# A minibinder against a nuclear transport factor 2 family protein

The surface covered by this binder includes the face of a helix rich in alanine, a neighbouring set of strands bearing aromatic, aliphatic and acidic side chains, and an arginine-rich loop near the C terminus. It belongs to the target, a nuclear transport factor 2 family protein from Methylosinus.

Target sequence: MRDIVPIVEGLAKALDRDDFDAASCFLSEDCVYDTGGDVVTGRIAIIDSYRAASAWAHATFDEVVYESEIDRADVSDTSVAVIYTDRIRKGERWHTHKCRQTVDVDRRSGKVVAIAHGDFEGEAERLNAFFAACGVVRRARPES

Starting minibinder, 78 residues long: MLSEKEKEALKKFVDKFAEKEGLTEGEKVALLYVYISRAKDGLIDIADVESKESSSNDTQYKILKERYRNFLFNKKLR

Predicted complex (target, then binder):
Amino acid sequence: MRDIVPIVEGLAKALDRDDFDAASCFLSEDCVYDTGGDVVTGRIAIIDSYRAASAWAHATFDEVVYESEIDRADVSDTSVAVIYTDRIRKGERWHTHKCRQTVDVDRRSGKVVAIAHGDFEGEAERLNAFFAACGVVRRARPES
Amino acid sequence: MLSEKEKEALKKFVDKFAEKEGLTEGEKVALLYVYISRAKDGLIDIADVESKESSSNDTQYKILKERYRNFLFNKKLR
């Protein structure tokens, strides 16, 4: 039986370095990404979502540093949680944001089949406050 | 590999979309990166992007909104 932790760590580290070609190789074609606000289906669309988020961050902030670590307290035969730490700067203001994603792997293929985003309590609010302090515009959903 | 002419056509299209939708500079850059990646993979017909009088412009705007709405309206750094 395949150990899935290296698979999930490989995906997370590829995302940390903006290596979306490498990240893509970890995903099944039919992978599903629950972003917490929407569901993205398919390898290509999921990589587009990560690519767009990183490109936006780098275009908006003066410095962006991505890090990740496996949440060793939340590992099963088919699921691994990752804690992502994102450090951003605009001018003299720094912010550290943490989030958590649960990654499901098909042990037979060794491919990621599902990703679920989870915010730590209060982190989304603090991130939005940092955006506001930096003059970053938050876009409203067009269908609400 | 996209030519410089093709990249410029994509940039012009994304600029028009960004102006129409009121995108920030960061949102525009993010969208351009995704569009370039999709075009390199043959997932976007550049002839449709270059069309001046095509109803496909409305279709491309709808597709663009659907495919990238989570990024545009969800404030994740990843």

Every structure and every shift in binding described here comes from computation, not measurement. Each mutant is built on the best design so far, called the incumbent, and compared with it.

## Binder helices 2 and 4 and the tail

We begin with two substitutions, Y to A at position 33 and F to Y at position 73. In the starting design, Y33 on helix 2 rests against target A55, while F73 on helix 4 lies against target R139, R141 and P142. If both are introduced, the predicted verdict for binding is a large improvement, and the mutant becomes the incumbent. A33 meets target R51, and Y73 adds target A140 to the ring's earlier partners. A smaller residue at 33 may let helix 2 sit more comfortably, but neither substitution can be credited alone.

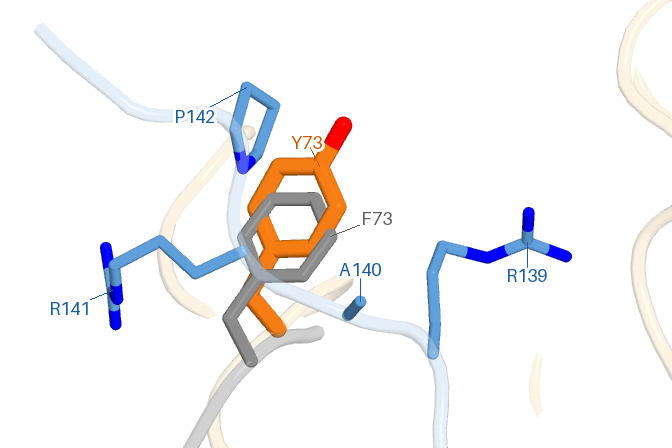
F to Y at position 73, with the old side chain in gray, the new one in orange, and target R139, A140, R141 and P142 in blue. The close-ups each come from a single predicted structure, whose polar contacts are dashed; the text counts only contacts that most of the models share.

Next comes L to N at position 72, on helix 4, where the leucine only grazes target R139. With this substitution, the binder is predicted to end up binding worse, so the incumbent stays. N72 finds no lasting partner, and its neighbour Y73 loses its packing against target R139 and A140. The leucine may help to position this helix, a job for which the polar, less helix-friendly asparagine is poorly suited.

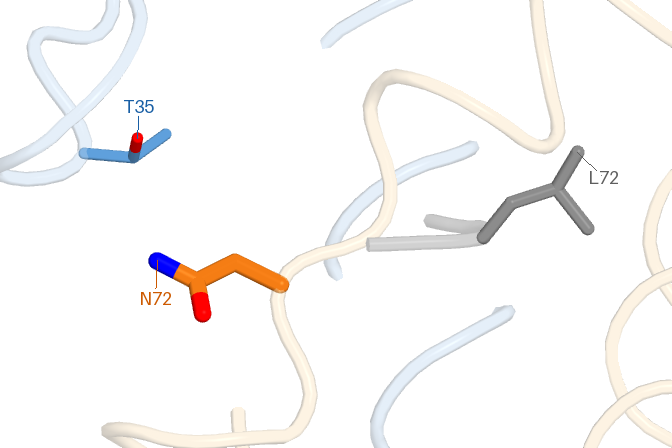
L to N at position 72, with target T35 and the old binder laid onto the new pose.

On helix 2, V to M at position 29 lengthens a side chain that touches target A59. Following this substitution, the target is expected to be bound about as well as by the incumbent, which is kept. Methionine touches the same alanine, so its extra reach apparently finds nothing useful.

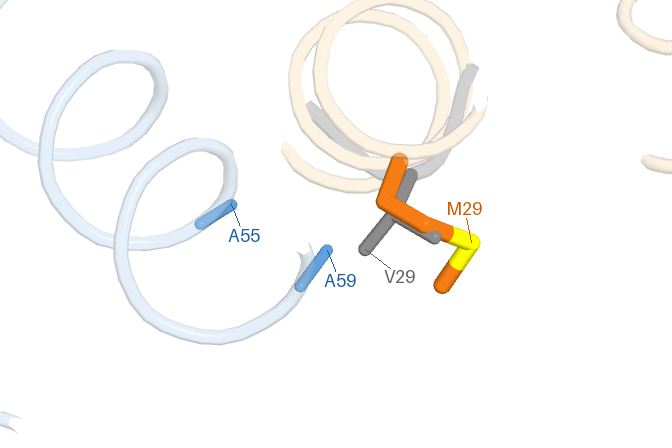
V to M at position 29, with target A55 and A59.

Now consider Y to E at position 73 with R to F at position 78. Y73 lies along target R139 to P142. R78, at the tip of the binder's tail, forms salt bridges with target D16 and D86, leans on target Y66 and Y84, and hydrogen bonds to the target backbone at E67 and T85. Of the two designs, the better predicted binder is the incumbent, by a wide margin. The mutant's pose shifts: F78 lies against target W56 and F131, and E73 sits near the like-charged target D38. Both the loss of arginine's polar network and the new repulsion are plausible causes.

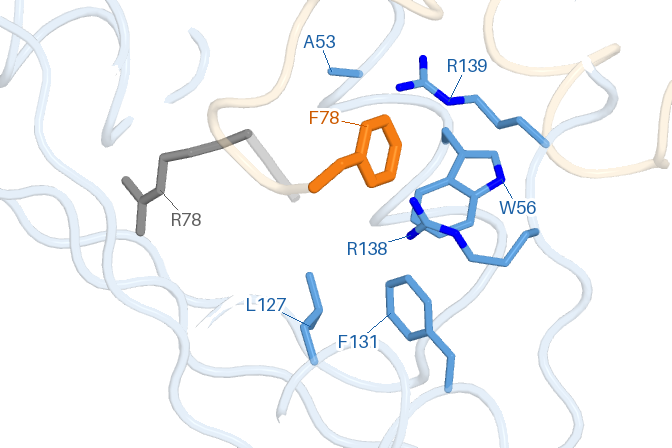
R to F at position 78, with target W56, L127 and F131 among the residues drawn and the old binder laid onto the new pose.

Another mutant pairs N to T at position 70 with F to L at position 71, both on helix 4. N70 brushes target D38 and V40, and F71 covers target A52. Against the target, this variant is modelled as performing on par with the incumbent, and it is not carried forward. T70 has no stable contact, whereas L71 meets target D48, S49 and A52. Leucine seems able to stand in for the ring, at least in this pairing.

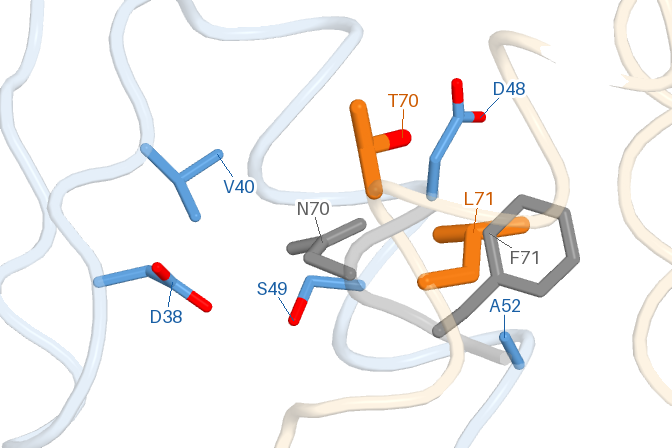
F to L at position 71 and N to T at position 70, with target D38, V40, D48, S49 and A52.

Back on helix 2, G to E at position 26 adds a side chain where glycine skims target W56, A59 and T60. If it is introduced, the computed verdict is essentially no change, and glycine stays. E26 rests against target A59 and T60, neither of which offers a complementary charge.

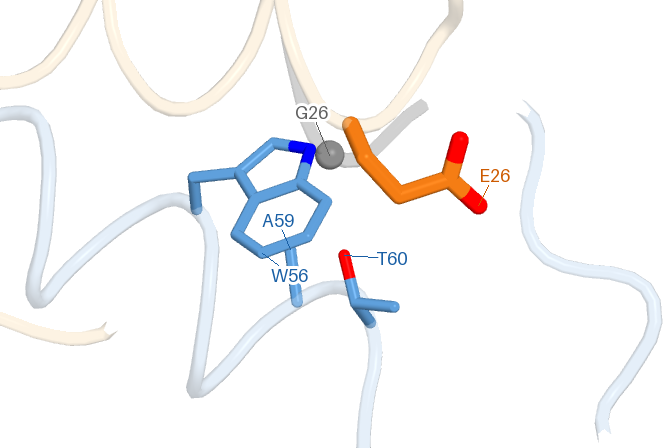
G to E at position 26, with target W56, A59 and T60.

One turn along, V to E at position 29 puts a charge on the residue facing target A59. As for this substitution, the binder ends up with about the same predicted binding, and valine is retained. E29 still touches that alanine, although binder L43 loses contact with target I44. Since valine, methionine and glutamate fare alike, this is probably a partly exposed edge position.

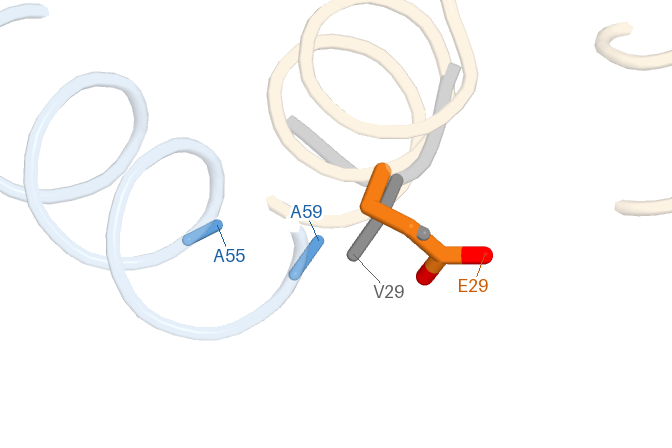
V to E at position 29, with target A55 and A59.

## The hydrophobic patch beside the tail

The substitution L to I at position 77 alters a tail residue that nestles among target D86, I88, H97, L127 and F131, with its backbone hydrogen bonded to target Y66. Following the exchange, the target is predicted to be bound about as well as before, and the incumbent stands. I77 keeps the hydrogen bond and trades target H97 and L127 for W56. The patch appears to accept either aliphatic shape.

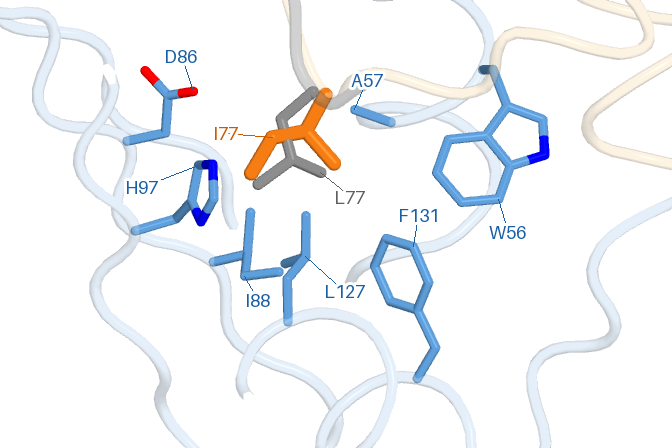
L to I at position 77, with target W56, D86, I88, H97, L127 and F131.

Take next R to A at position 38 with L to F at position 77. R38, on helix 2, forms a salt bridge with target D48, and L77 occupies the patch just described. Between incumbent and mutant, the better computed binder is the incumbent. The salt bridge disappears, F77 reaches target A57 and F61 but lacks the bond to target Y66, and binder R78 loses its bond to the backbone of target E67. The ring may displace the tail, though its effect cannot be separated from that of the missing charge.

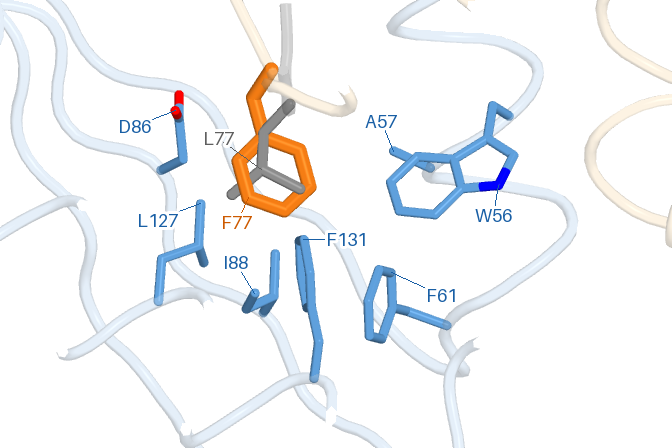
L to F at position 77, with target A57, F61, D86, I88, L127 and F131.

## The target helix and the arginine-rich loop

On helix 2, E to F at position 27 replaces a glutamate that lies against target R139 and forms a salt bridge with it. Against the target, this variant is predicted to perform worse than the incumbent and is set aside. F27 contacts target W56, R138, R139 and A140, but binder G22 loses its backbone hydrogen bond to target R139, and binder Y73 comes away from target R139 and R141. The bulky ring probably makes its own contacts at the expense of others along the loop.

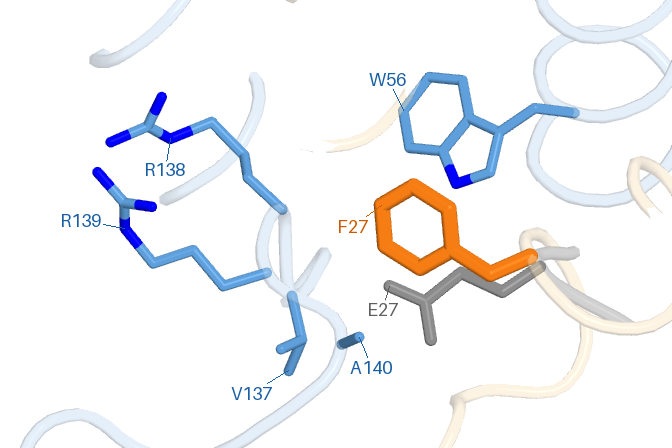
E to F at position 27, with target W56 and V137 to A140.

Another mutant combines E to D at position 27 with A to L at position 30. This shortens the partner of target R139 and enlarges a residue that sits against target A52 and W56. If both are introduced, the predicted verdict is severe impairment, and the incumbent stays. The mutant cannot be placed reliably on the target, so its contacts are unknown. Crowding by leucine where the helices meet is a reasonable guess, but aspartate may contribute too.

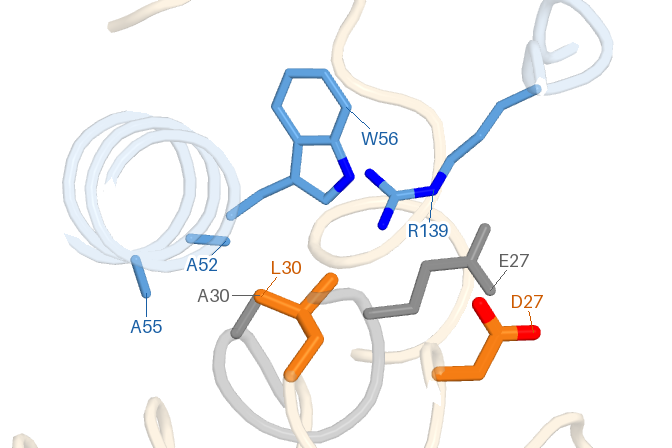
A to L at position 30 and E to D at position 27, with target A52, A55, W56 and R139.

Now V to L at position 34 accompanies Y to P at position 73. V34, on helix 2, touches target D48 and A52, while Y73 lines the target loop. With this pair, the binder ends up far worse in predicted binding, and neither substitution is kept. No trustworthy arrangement of the complex emerges. Proline lacks the backbone hydrogen that helical bonding needs and may distort helix 4, while leucine may be too long for its site.

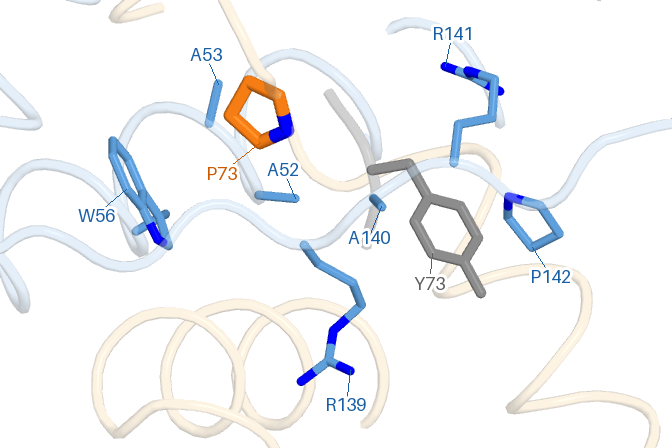
Y to P at position 73, laid onto the earlier design's pose, with target W56 and R139 to P142.

The substitution E to V at position 27 puts a compact, nonpolar side chain in place of the acid paired with target R139. Following it, the target is expected to be bound better than by the incumbent, and this mutant takes over. V27 rests against target R138. The backbones of binder E19 and K20 now hydrogen bond to target R141, and binder G22 switches from target R139 to the backbone of A140, although binder Y73 leaves target A140 and R141. The salt bridge at 27 thus looks dispensable. Valine, unlike phenylalanine, may be small enough to let the loop settle along the binder.

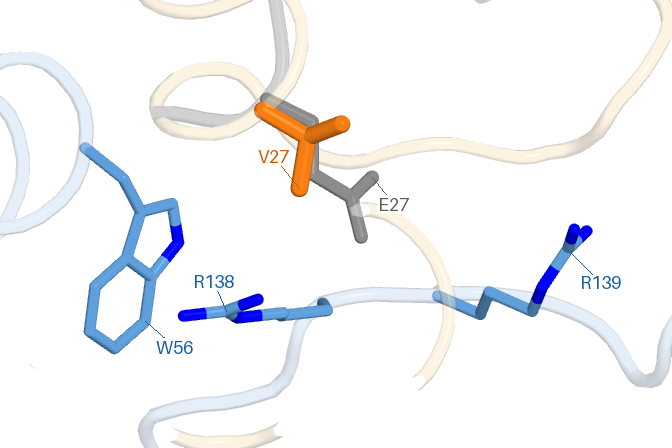
E to V at position 27, with target W56, R138 and R139.

## Helix 4, the start of the tail and the interface rim

On helix 4, R to K at position 69 changes a residue that, in the new incumbent, forms a salt bridge with target D38. Of the two designs, neither is predicted to be the better binder, so arginine remains. K69 makes no persistent contact, which suggests that this bridge contributes little.

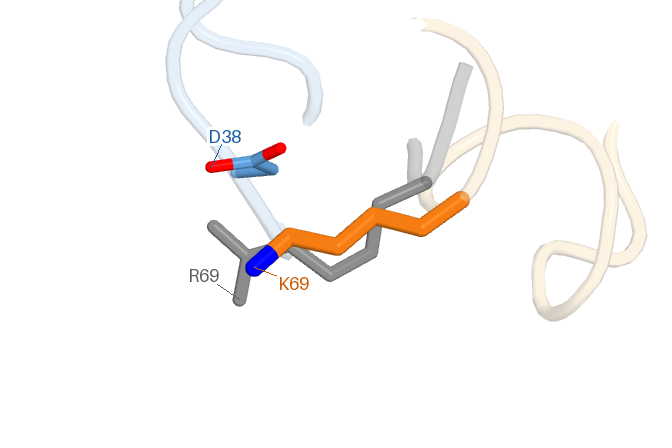
R to K at position 69, with target D38.

Consider G to P at position 26 together with L to F at position 72. Both old residues make only glancing contact, G26 with target W56, A59 and T60, and L72 with target R138. Against the target, the variant is computed to perform worse than the incumbent and is dropped. Both new residues press more fully on those same partners, yet binder E19, K20 and E21 lose their backbone hydrogen bonds to target R141 and R139. The added packing apparently does not repay the disturbance to the loop.

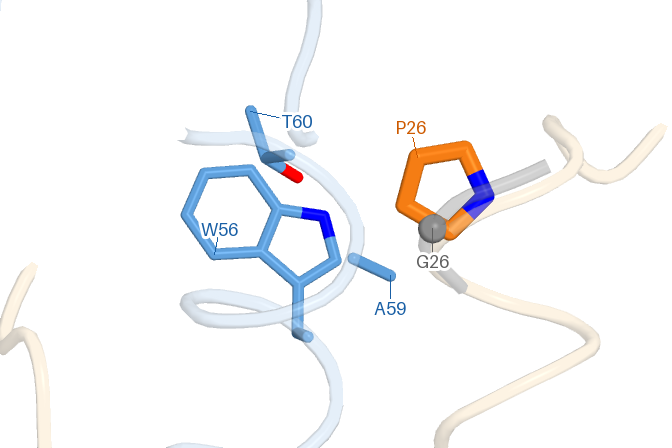
G to P at position 26, with target W56, A59 and T60.

The next pair is S to A at position 37 and N to G at position 74. S37, on helix 2, touches and hydrogen bonds to target R51, and the backbone of N74, at the start of the tail, bonds to target R138. If both are introduced, the expected verdict is impairment, and the incumbent holds. A37 keeps the packing without the hydrogen bond. G74 keeps its backbone bond, but binder E19, K20 and F71 lose theirs to the target loop. The missing hydroxyl, a floppier tail or both could be responsible.

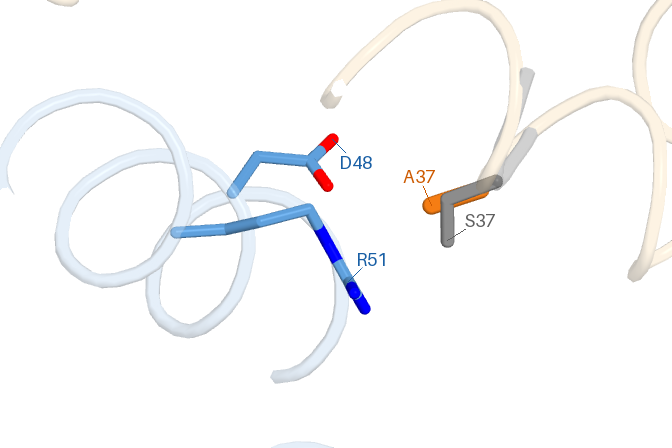
S to A at position 37, with target D48 and R51.

In another mutant, N to G at position 74 comes with K to P at position 75. N74 bonds to target R138 through its backbone, and K75 lies against target F131. As for this pair, the binder is predicted to end up binding far worse, and it is discarded. G74 and P75 only brush the target loop, and binder L23, A30 and F71 lose packing against target R139, A55 and A53, respectively. Flexible glycine beside constrained proline may redirect the tail and unsettle the wider interface.

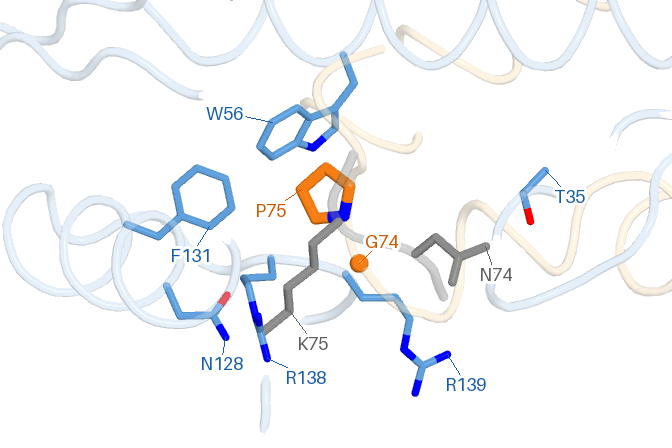
K to P at position 75 and N to G at position 74, with target F131, R138 and R139 among the residues drawn.

Now take I to L at position 44 with L to F at position 72. Binder I44 lies in a loop without regular target contact, and L72 grazes target R138. Following these substitutions, the target is predicted to be bound worse than by the incumbent, which stays. L44 remains out of contact, while F72 moves against target A52 and W56, and binder E19, K20 and E21 lose their backbone bonds to the target loop. Both mutants containing F72 share this loss, which casts suspicion on the ring, although it is never tested alone.

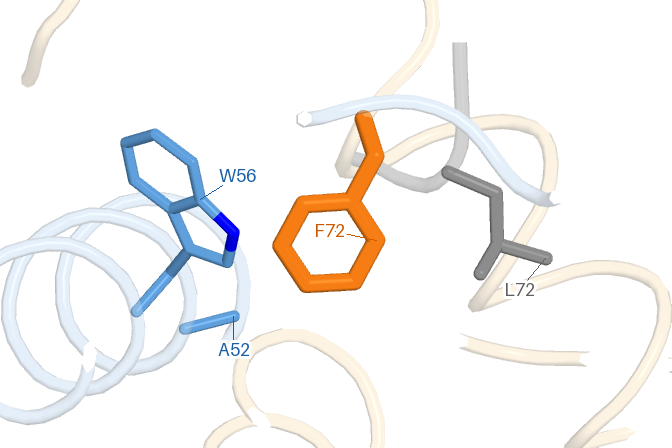
L to F at position 72, with target A52 and W56.

## The interface as a whole

The best design overall carries Y to A at position 33, F to Y at position 73 and E to V at position 27. It is predicted to bind far better than the starting design, and its interface is modelled with confidence.

Its sequence: MLSEKEKEALKKFVDKFAEKEGLTEGVKVALLAVYISRAKDGLIDIADVESKESSSNDTQYKILKERYRNFLYNKKLR

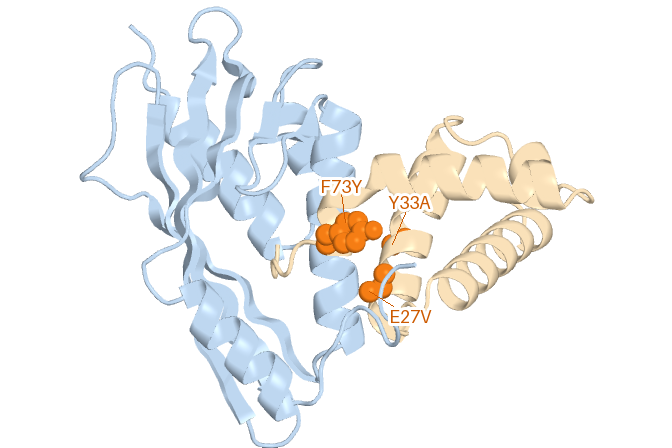
The whole final complex, with the target in pale blue, the binder in pale orange and the side chains that differ from the start as orange spheres.

Against the target helix, the predictions favor compact binder side chains: A30, A33, V34 and S37, with R38 nearby to pair with target D48. For the target's arginine-rich loop, they favor a small nonpolar residue at 27, tyrosine at 73, and an accessible binder backbone from 19 to 24. In the tail, they favor an aliphatic residue at 77 and arginine at 78, reaching target D16 and D86. Several of these preferences rest on paired substitutions and remain tentative.

Binder position 29 tolerates varied chemistry, 26 accepts glutamate, and 69 accepts lysine. The predictions argue against a large ring at 27 and against replacing L72. With less certainty about individual causes, they also discourage added bulk at 30 or 34, acid at 73, an aromatic residue at 77 or 78, and glycine or proline where helix 4 runs into the tail.